Biochemist: What are the two sequences?

Structural biologist: The target is a Vibrio tail fiber assembly protein, or possibly one domain of it: MKNVDVETPEAQIIHEQVYFGHGEKQITLIWNGISDKPDPEGDWIEMHGPKPIMGRYYADQDGTWKPLSQENYELEILQVDEVRRNAYFQFVSPLIEEAKIKRDLIKTPEAIAEAEELDRQTLAARLKIQQEHPWPKLPDSA

The starting design is a 94-residue minibinder: SEAVRRLIREIQEAADRFAAEAQRAAAEGSARALEELEEAERRAAREQAEQIERDFPAGSPDRRQLERVLLILFGDLDQEGADYVVDILRRLRR

This is the structural model for those sequences.
């Protein structure tokens, strides 16, 4: 007859929880130490501890959760604004200018039809920029 | 401050109007109407920022409260409604 030791709950293997924060997104990830480690493509930061329960925090490069201060939130908004403005200049403004030339200077039926297609491309490009660069959200506790 | 509350309500109402008009112009597929709206929006944001600079000097308690409440308002707006407020914030930083 085999003797089997009964393990107590304290004897169960409990893996250390490892917390990751995302440098560009307001998300966190908990890794249990058992599954495949999260992708380290430079966007995930290993944190010294869990994200605080109350309020909103961002993952700083030093591995600490920093509260979204008014100044940090404002800087993040202005950074997104700059990226959006650069993208609009690069991808939207040329379409608008070409459509104006075709509609207002050339004016042939063919040019007007081309301007209408450029208008559709303009609206699609604007939407894509907004979707790729969403405005940051204010912390719930702020 | 009552002055701050009145101004924030004014800004919120303008942001909501611009967002509704932008959504309508986009739904109609009118890139020209959207461009004209954005020009009006920029003019309104400039005028609002100039009023804030006149009425709430940088560093004053009311100015700091206004800037905090503007960030709260910005966080509650949808993506289309936020453009007006961000333009105001950008102008105030400069």

Biochemist: Where does it sit?

Structural biologist: Every structure and outcome here is computed, so the verdicts reflect predicted interface scores and no measured affinity. The binder's second helix lies against target Ile96, Lys100, Asp119, Thr122, Leu123 and Arg126. Its third and fourth helices, with the loop between them, cover the target helix from Tyr73 to Arg85 and the loop carrying Pro134 and Trp135.

Biochemist: What does L71Q do?

Structural biologist: Predicted binding is reduced. Binder Leu71, in the third helix, rests against target Glu74. With glutamine there is no reliable pose, so new contacts can't be read, but a polar amide may be a poor substitute for leucine's nonpolar surface.

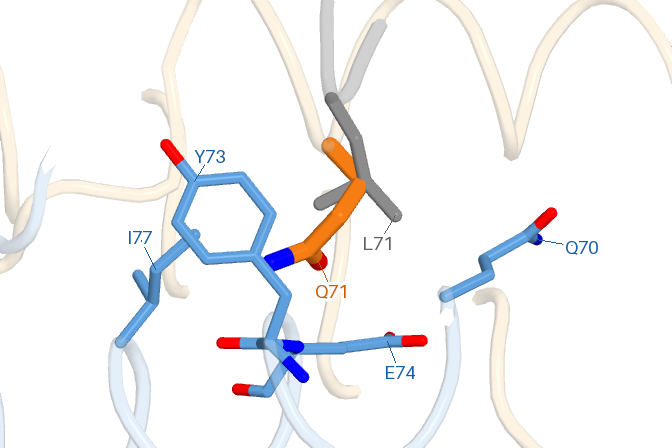
L71Q is overlaid on the earlier pose near target Gln70, Tyr73, Glu74 and Ile77, with the old side chain gray, the new one orange and the target blue. Each close-up shows one of several predicted models, with close polar atoms joined by dashes; the discussion ignores those that don't recur across predictions.

Biochemist: And L71R?

Structural biologist: That design is predicted to bind worse than the start. Arginine could in principle pair with target Glu74, yet no convincing complex emerges. Leucine's packing seems to be worth more than an opposite charge.

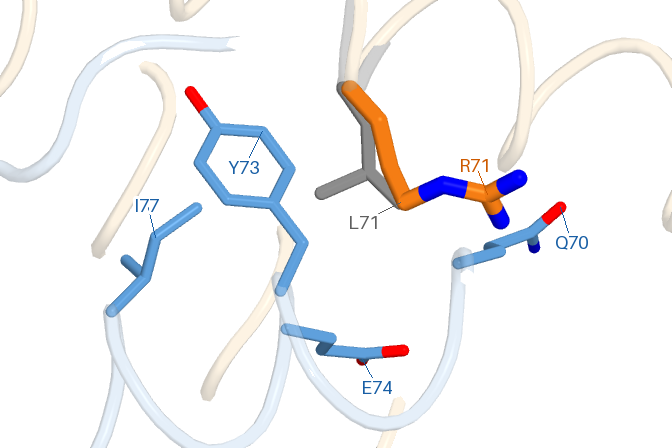
L71R is overlaid on the earlier pose beside target Tyr73, Glu74 and Ile77.

Biochemist: How does Q79L fare?

Structural biologist: It is expected to be a weaker binder. Binder Gln79, in the loop before the fourth helix, hydrogen-bonds to target Arg84, lies against Pro134 and Trp135, and makes backbone-mediated hydrogen bonds with Trp135. Leucine's side chain cannot hydrogen-bond, which may be why the placement becomes uncertain.

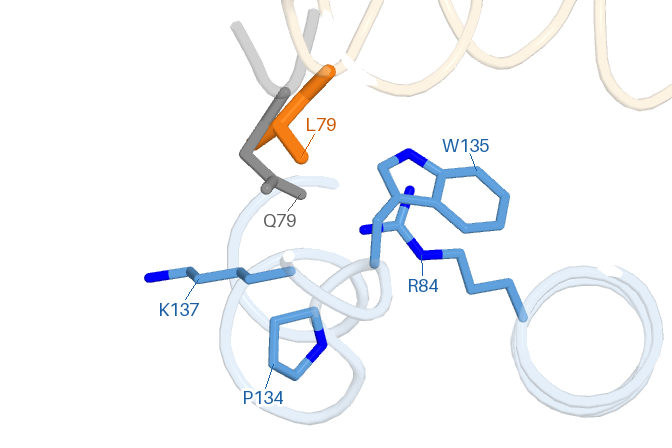
Q79L is shown with target Arg84, Pro134 and Trp135.

Biochemist: What about V86I?

Structural biologist: It is inferior by the score. Binder Val86, in the fourth helix, nestles among target Ile77, Asp81 and Trp135. Isoleucine adds only one carbon, yet the pose is no longer dependable, suggesting little spare room.

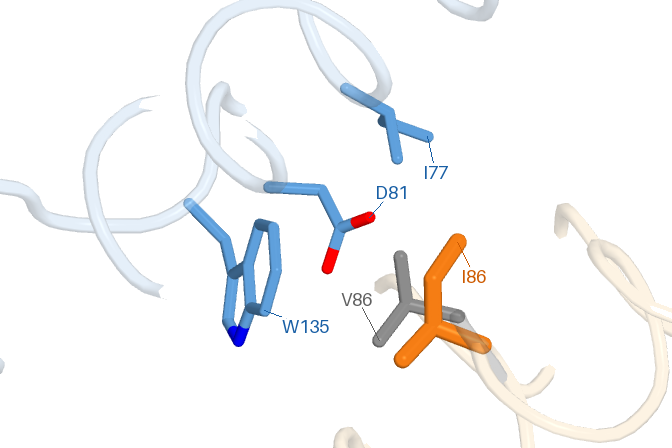
V86I is shown among target Ile77, Asp81 and Trp135.

Biochemist: And S30V, Q79V and D83W together?

Structural biologist: Predicted binding is reduced, and the docking is unresolved. Binder Ser30, in a loop, only grazes target Leu123, while Asp83, in the fourth helix, forms a salt bridge to Arg84 and a hydrogen bond to Trp135. Losing the Gln79 amide is a plausible cause, but the mutations can't be separated.

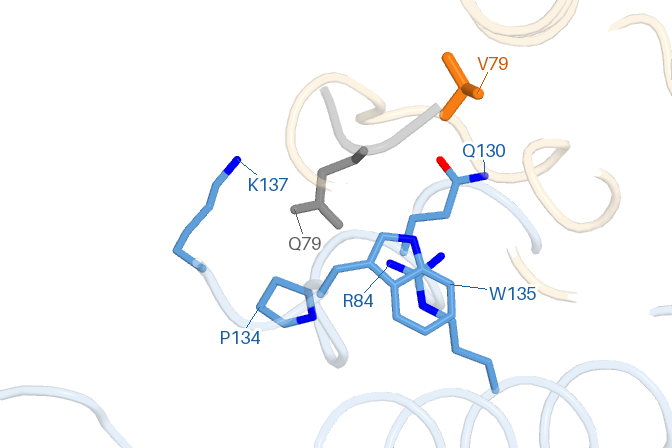
Q79V is overlaid on the earlier pose near target Arg84, Pro134 and Trp135.

Biochemist: What happens with L71W?

Structural biologist: Predicted binding is essentially unchanged, so the start remains the running best. Tryptophan keeps leucine's contact with target Glu74, hydrogen-bonds to it, and reaches Ile77 and Leu78. Elsewhere, binder Asp87 gains a salt bridge to target Arg85. A large ring evidently fits, but extra contacts needn't raise the score.

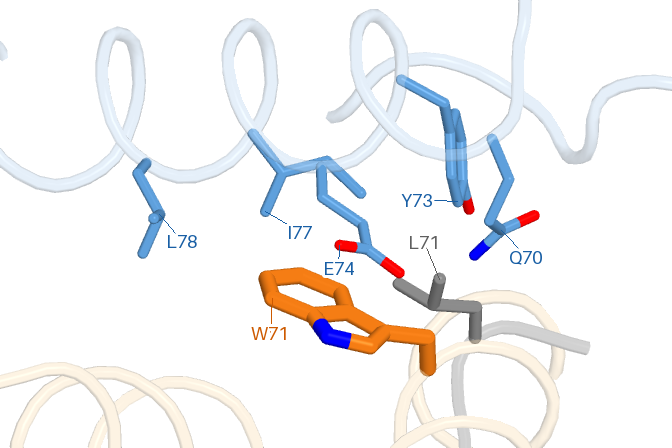
L71W is shown with target Glu74, Ile77 and Leu78.

Biochemist: How about G29W?

Structural biologist: It is predicted to bind worse. Binder Gly29 sits in the loop before the second helix and just brushes target Leu123. Tryptophan gives no trustworthy pose, perhaps because it is too bulky or because the turn needs glycine's flexibility.

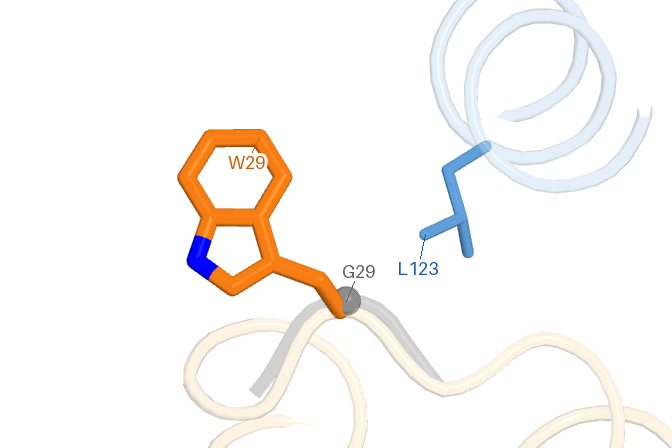
G29W is overlaid on the earlier pose next to target Leu123.

Biochemist: And L71E?

Structural biologist: We expect a weaker binder, with no settled placement. Glutamate would put a negative charge where leucine meets target Glu74. Repulsion may contribute, but glutamine and arginine also lose while tryptophan holds level, so lost hydrophobic surface is the likelier common cause.

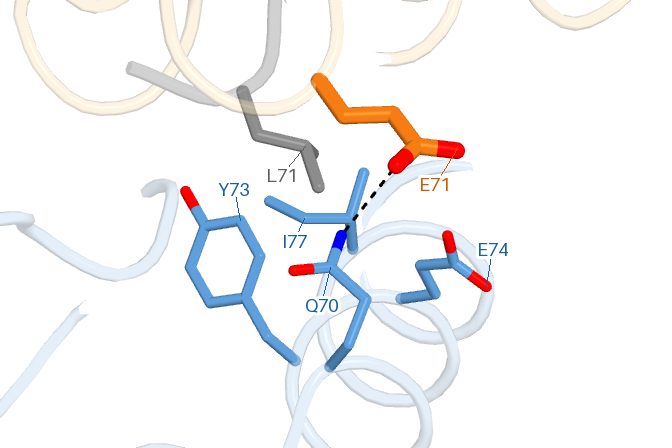
L71E is shown beside target Tyr73, Glu74 and Ile77.

Biochemist: What does R93I give?

Structural biologist: The design is inferior by the score. Binder Arg93, in the C-terminal tail, leans on target Leu78. Isoleucine might seem a natural partner for leucine, but the complex becomes uncertain. The position may prefer a long, flexible, charged side chain.

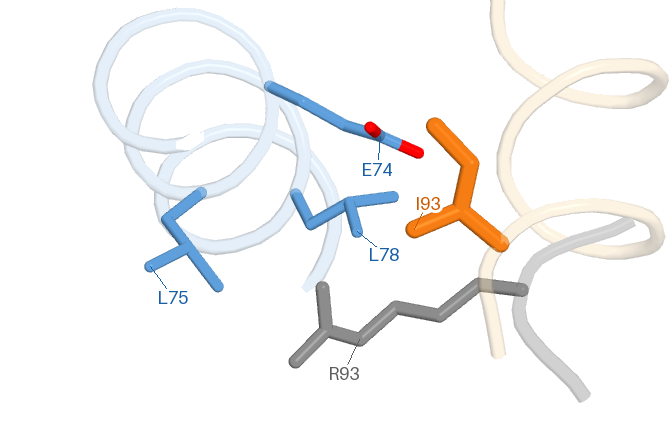
R93I is overlaid on the earlier pose near target Glu74, Leu75 and Leu78.

Biochemist: And Q79F?

Structural biologist: Predicted binding is reduced. A ring could conceivably stack on target Pro134 or Trp135, but no credible pose appears. Like leucine and valine, phenylalanine lacks the amide with which glutamine can hydrogen-bond to target Arg84.

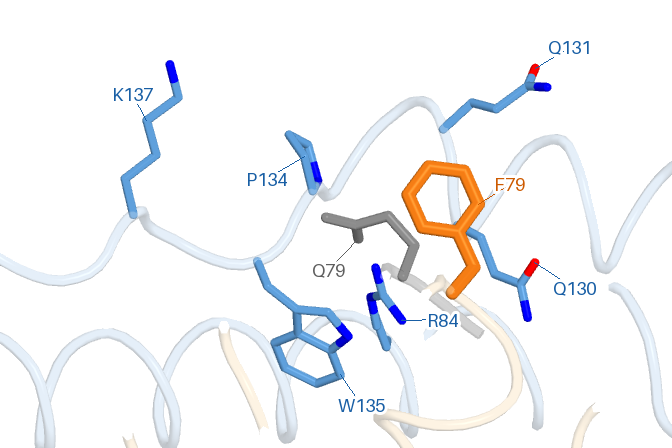
Q79F is shown with target Arg84, Pro134 and Trp135.

Biochemist: What comes of Q65E?

Structural biologist: Predicted binding is improved, and this becomes the running best. Binder position 65, in the third helix, has no persistent target contact as either residue. Binder Gln79 gains a hydrogen bond to target Trp135, but the contacts don't explain how this mutation helps.

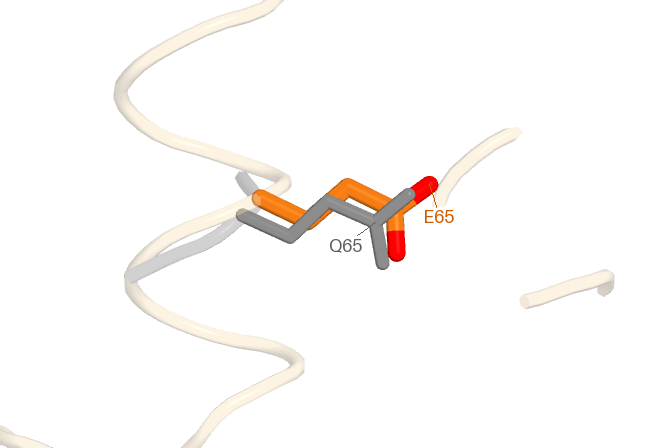
Q65E is shown with no target residue close enough to draw.

Biochemist: On that background, what about E35Q, E38P and R90N?

Structural biologist: The design is predicted to bind far worse and has no reliable pose. In the running best, binder Glu35 pairs with target Lys100, though it lies near Glu97. Binder Glu38 pairs with Arg126 and hydrogen-bonds to Tyr88, and binder Arg90, in the fourth helix, pairs with Asp81 despite nearby Arg85. The mutations remove these charges, and proline may also distort the second helix. No one change can be blamed.

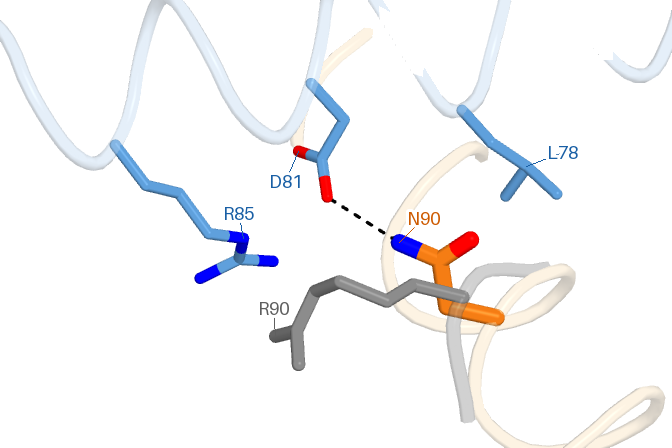
R90N is shown with target Leu78, Asp81 and Arg85.

Biochemist: And F74A?

Structural biologist: Predicted binding is sharply reduced. Binder Phe74, in the third helix, fits against target Tyr73, Ile77 and Trp135. Alanine removes the ring and the docking becomes doubtful, which suggests that this aromatic packing anchors the interface.

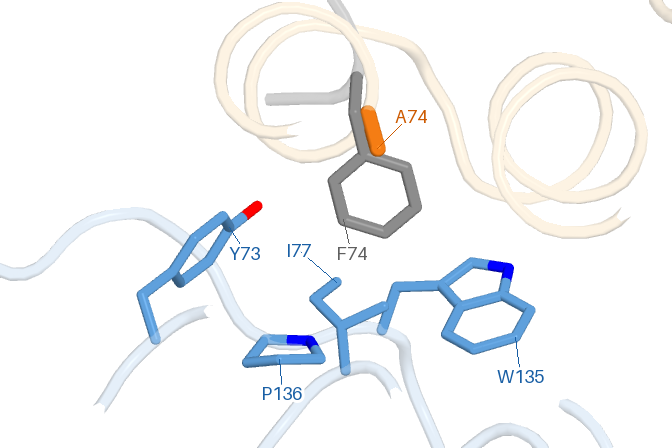
F74A is shown among target Tyr73, Ile77, Trp135 and Pro136.

Biochemist: How do E35L, R68H, L71V and R90Y do together?

Structural biologist: They are expected to make a much weaker binder, without a dependable pose. The salt bridges to target Lys100 and Asp81 are again impossible. Binder Arg68, in the third helix, only skims target Gln70, but Leu71 now lies against Gln70, Tyr73 and Glu74, and valine has less reach. Any of these changes could contribute.

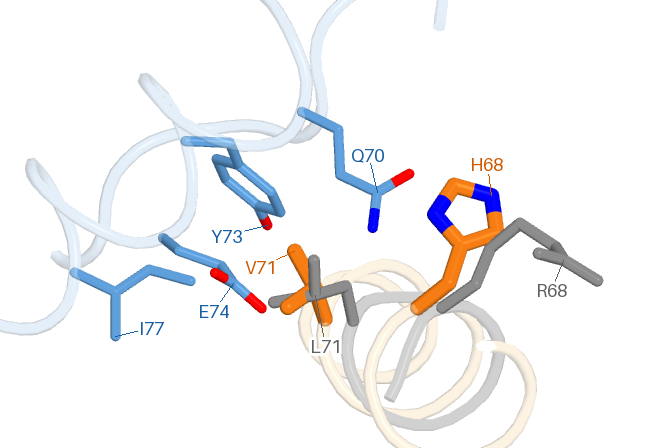
L71V and R68H are overlaid on the earlier pose near target Gln70, Tyr73 and Glu74.

Biochemist: What about G75Y?

Structural biologist: It is far inferior by the score. Binder Gly75, in the third helix, makes only glancing contact with target Tyr73. With tyrosine the placement is uncertain, possibly because the ring holds the surfaces apart beside binder Phe74. A light contact needn't mean free space.

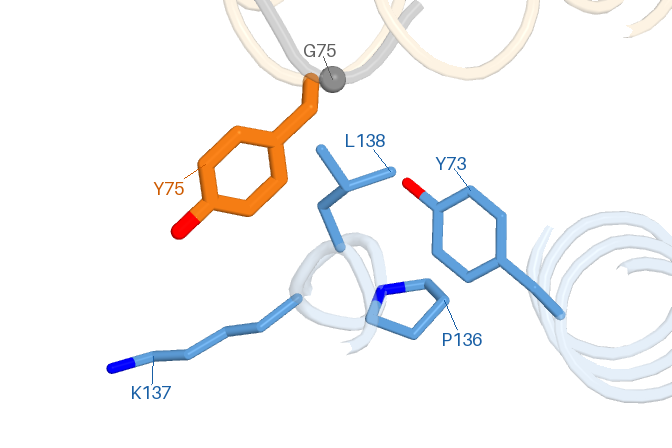
G75Y is shown with target Tyr73, Pro136, Lys137 and Leu138.

Biochemist: And A31V?

Structural biologist: It is predicted to bind better and joins Q65E in the running best. Binder Ala31, in the second helix, touches target Asp119 and Thr122. Valine keeps these and also reaches Ile96 and Leu123, probably filling a hydrophobic gap. Binder Glu35 regains contact with Ile96, and binder Arg32 is no longer near the like-charged target Arg103, although binder Glu80 loses a hydrogen bond to Gln130.

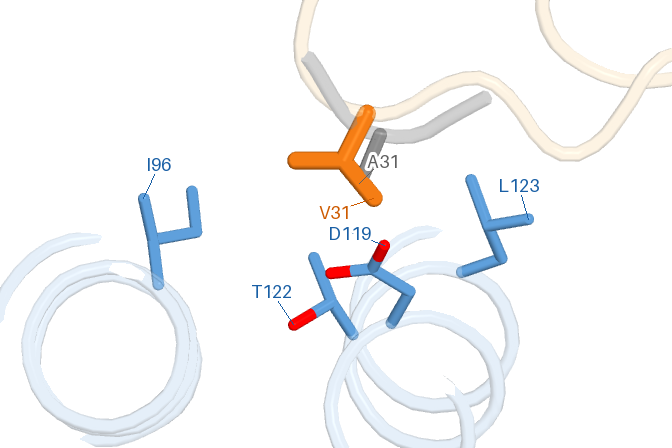
A31V is shown among target Ile96, Asp119, Thr122 and Leu123.

Biochemist: What do Q12R, A19S, I72M and R93K do?

Structural biologist: The design is superior by the score, so all four are carried forward. Binder positions 12 and 19, in the first helix, and 72, in the third, have no lasting target contact before or after. Binder Arg93 lies on target Leu78 and near the like-charged Arg56, whereas lysine lies against Glu74 and forms a salt bridge with it. Binder Glu80 also recovers its bond to Gln130. The new charge pairing may help, but lysine's share isn't isolated.

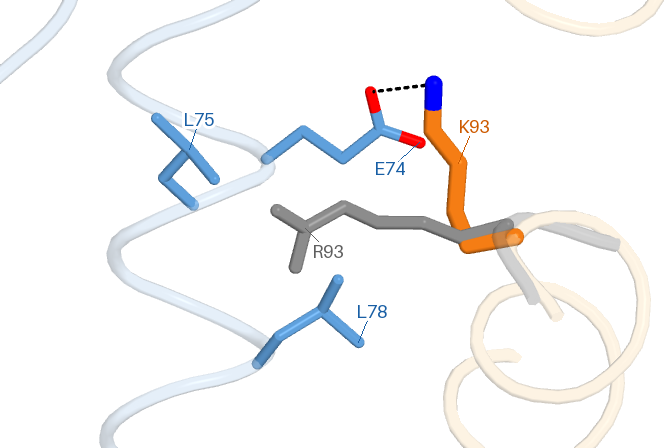
R93K is shown with target Glu74, Leu75 and Leu78.

Biochemist: And D76E, G81A and D83L?

Structural biologist: We expect a stronger binder, and this becomes the running best. Binder positions 76 and 81 stay without steady target contacts, though alanine may stabilize the fourth helix. Binder Leu83 trades aspartate's salt bridge to target Arg84 for packing on Trp135. Binder Gln79 regains contact with Pro134 and a hydrogen bond to the Trp135 backbone, while binder Lys93 loses its salt bridge. Tighter packing around Trp135 is a plausible reason, but the credit belongs to the set.

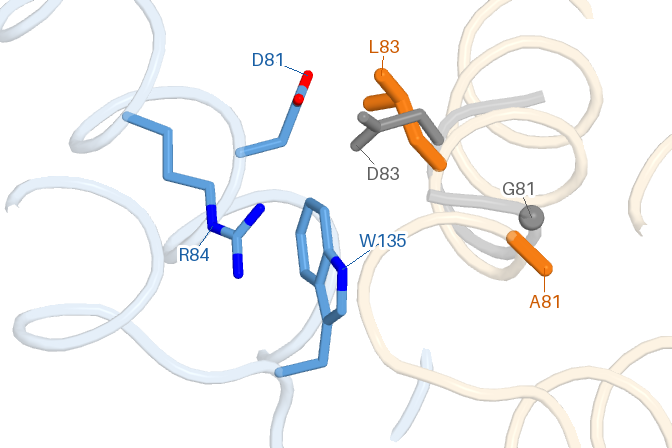
D83L and G81A are shown with target Asp81, Arg84 and Trp135.

Biochemist: Which design is best overall?

Structural biologist: That one, carrying Q12R, A19S, A31V, Q65E, I72M, D76E, G81A, D83L and R93K. It is predicted to bind far better than the start, with a confidently modelled interface: SEAVRRLIREIREAADRFSAEAQRAAAEGSVRALEELEEAERRAAREQAEQIERDFPAGSPDRRELERVLLMLFGELDQEAALYVVDILRRLKR

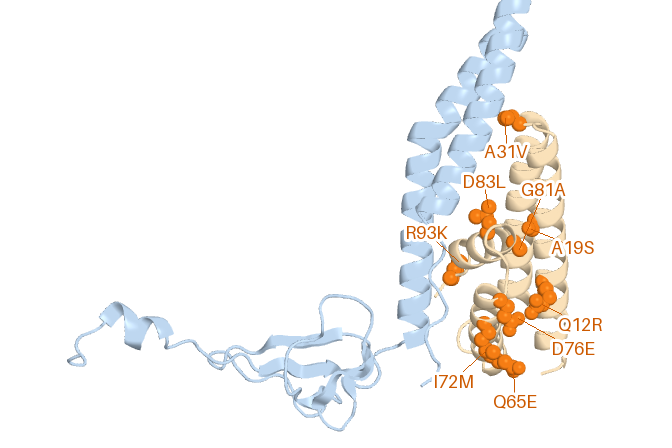
The whole final complex has the target in pale blue, the binder in pale orange and the side chains that differ from the start as orange spheres.

Biochemist: So what does this target want from a binder?

Structural biologist: The predictions favor a closely fitted hydrophobic core around target Tyr73, Ile77 and Trp135. That means an aromatic ring at binder Phe74, a compact Val86 and a large hydrophobic residue at 71, with Ala82 and Leu83 also lining Trp135. Binder Gln79 should keep its amide for target Arg84 and the Trp135 loop. At the second patch, binder Val31 suits target Ile96 and Leu123 better than alanine does.

Around these, the best model pairs binder Glu35 with target Lys100, Glu38 and Glu80 with Arg126, Arg90 with Asp81, and Arg94 with Glu74, although none of those pairs is tested alone. The predictions argue against polar replacements at binder 71, hydrophobic ones at 79, isoleucine at 86 or 93, bulky rings in place of Gly29 or Gly75, and removing the Phe74 ring.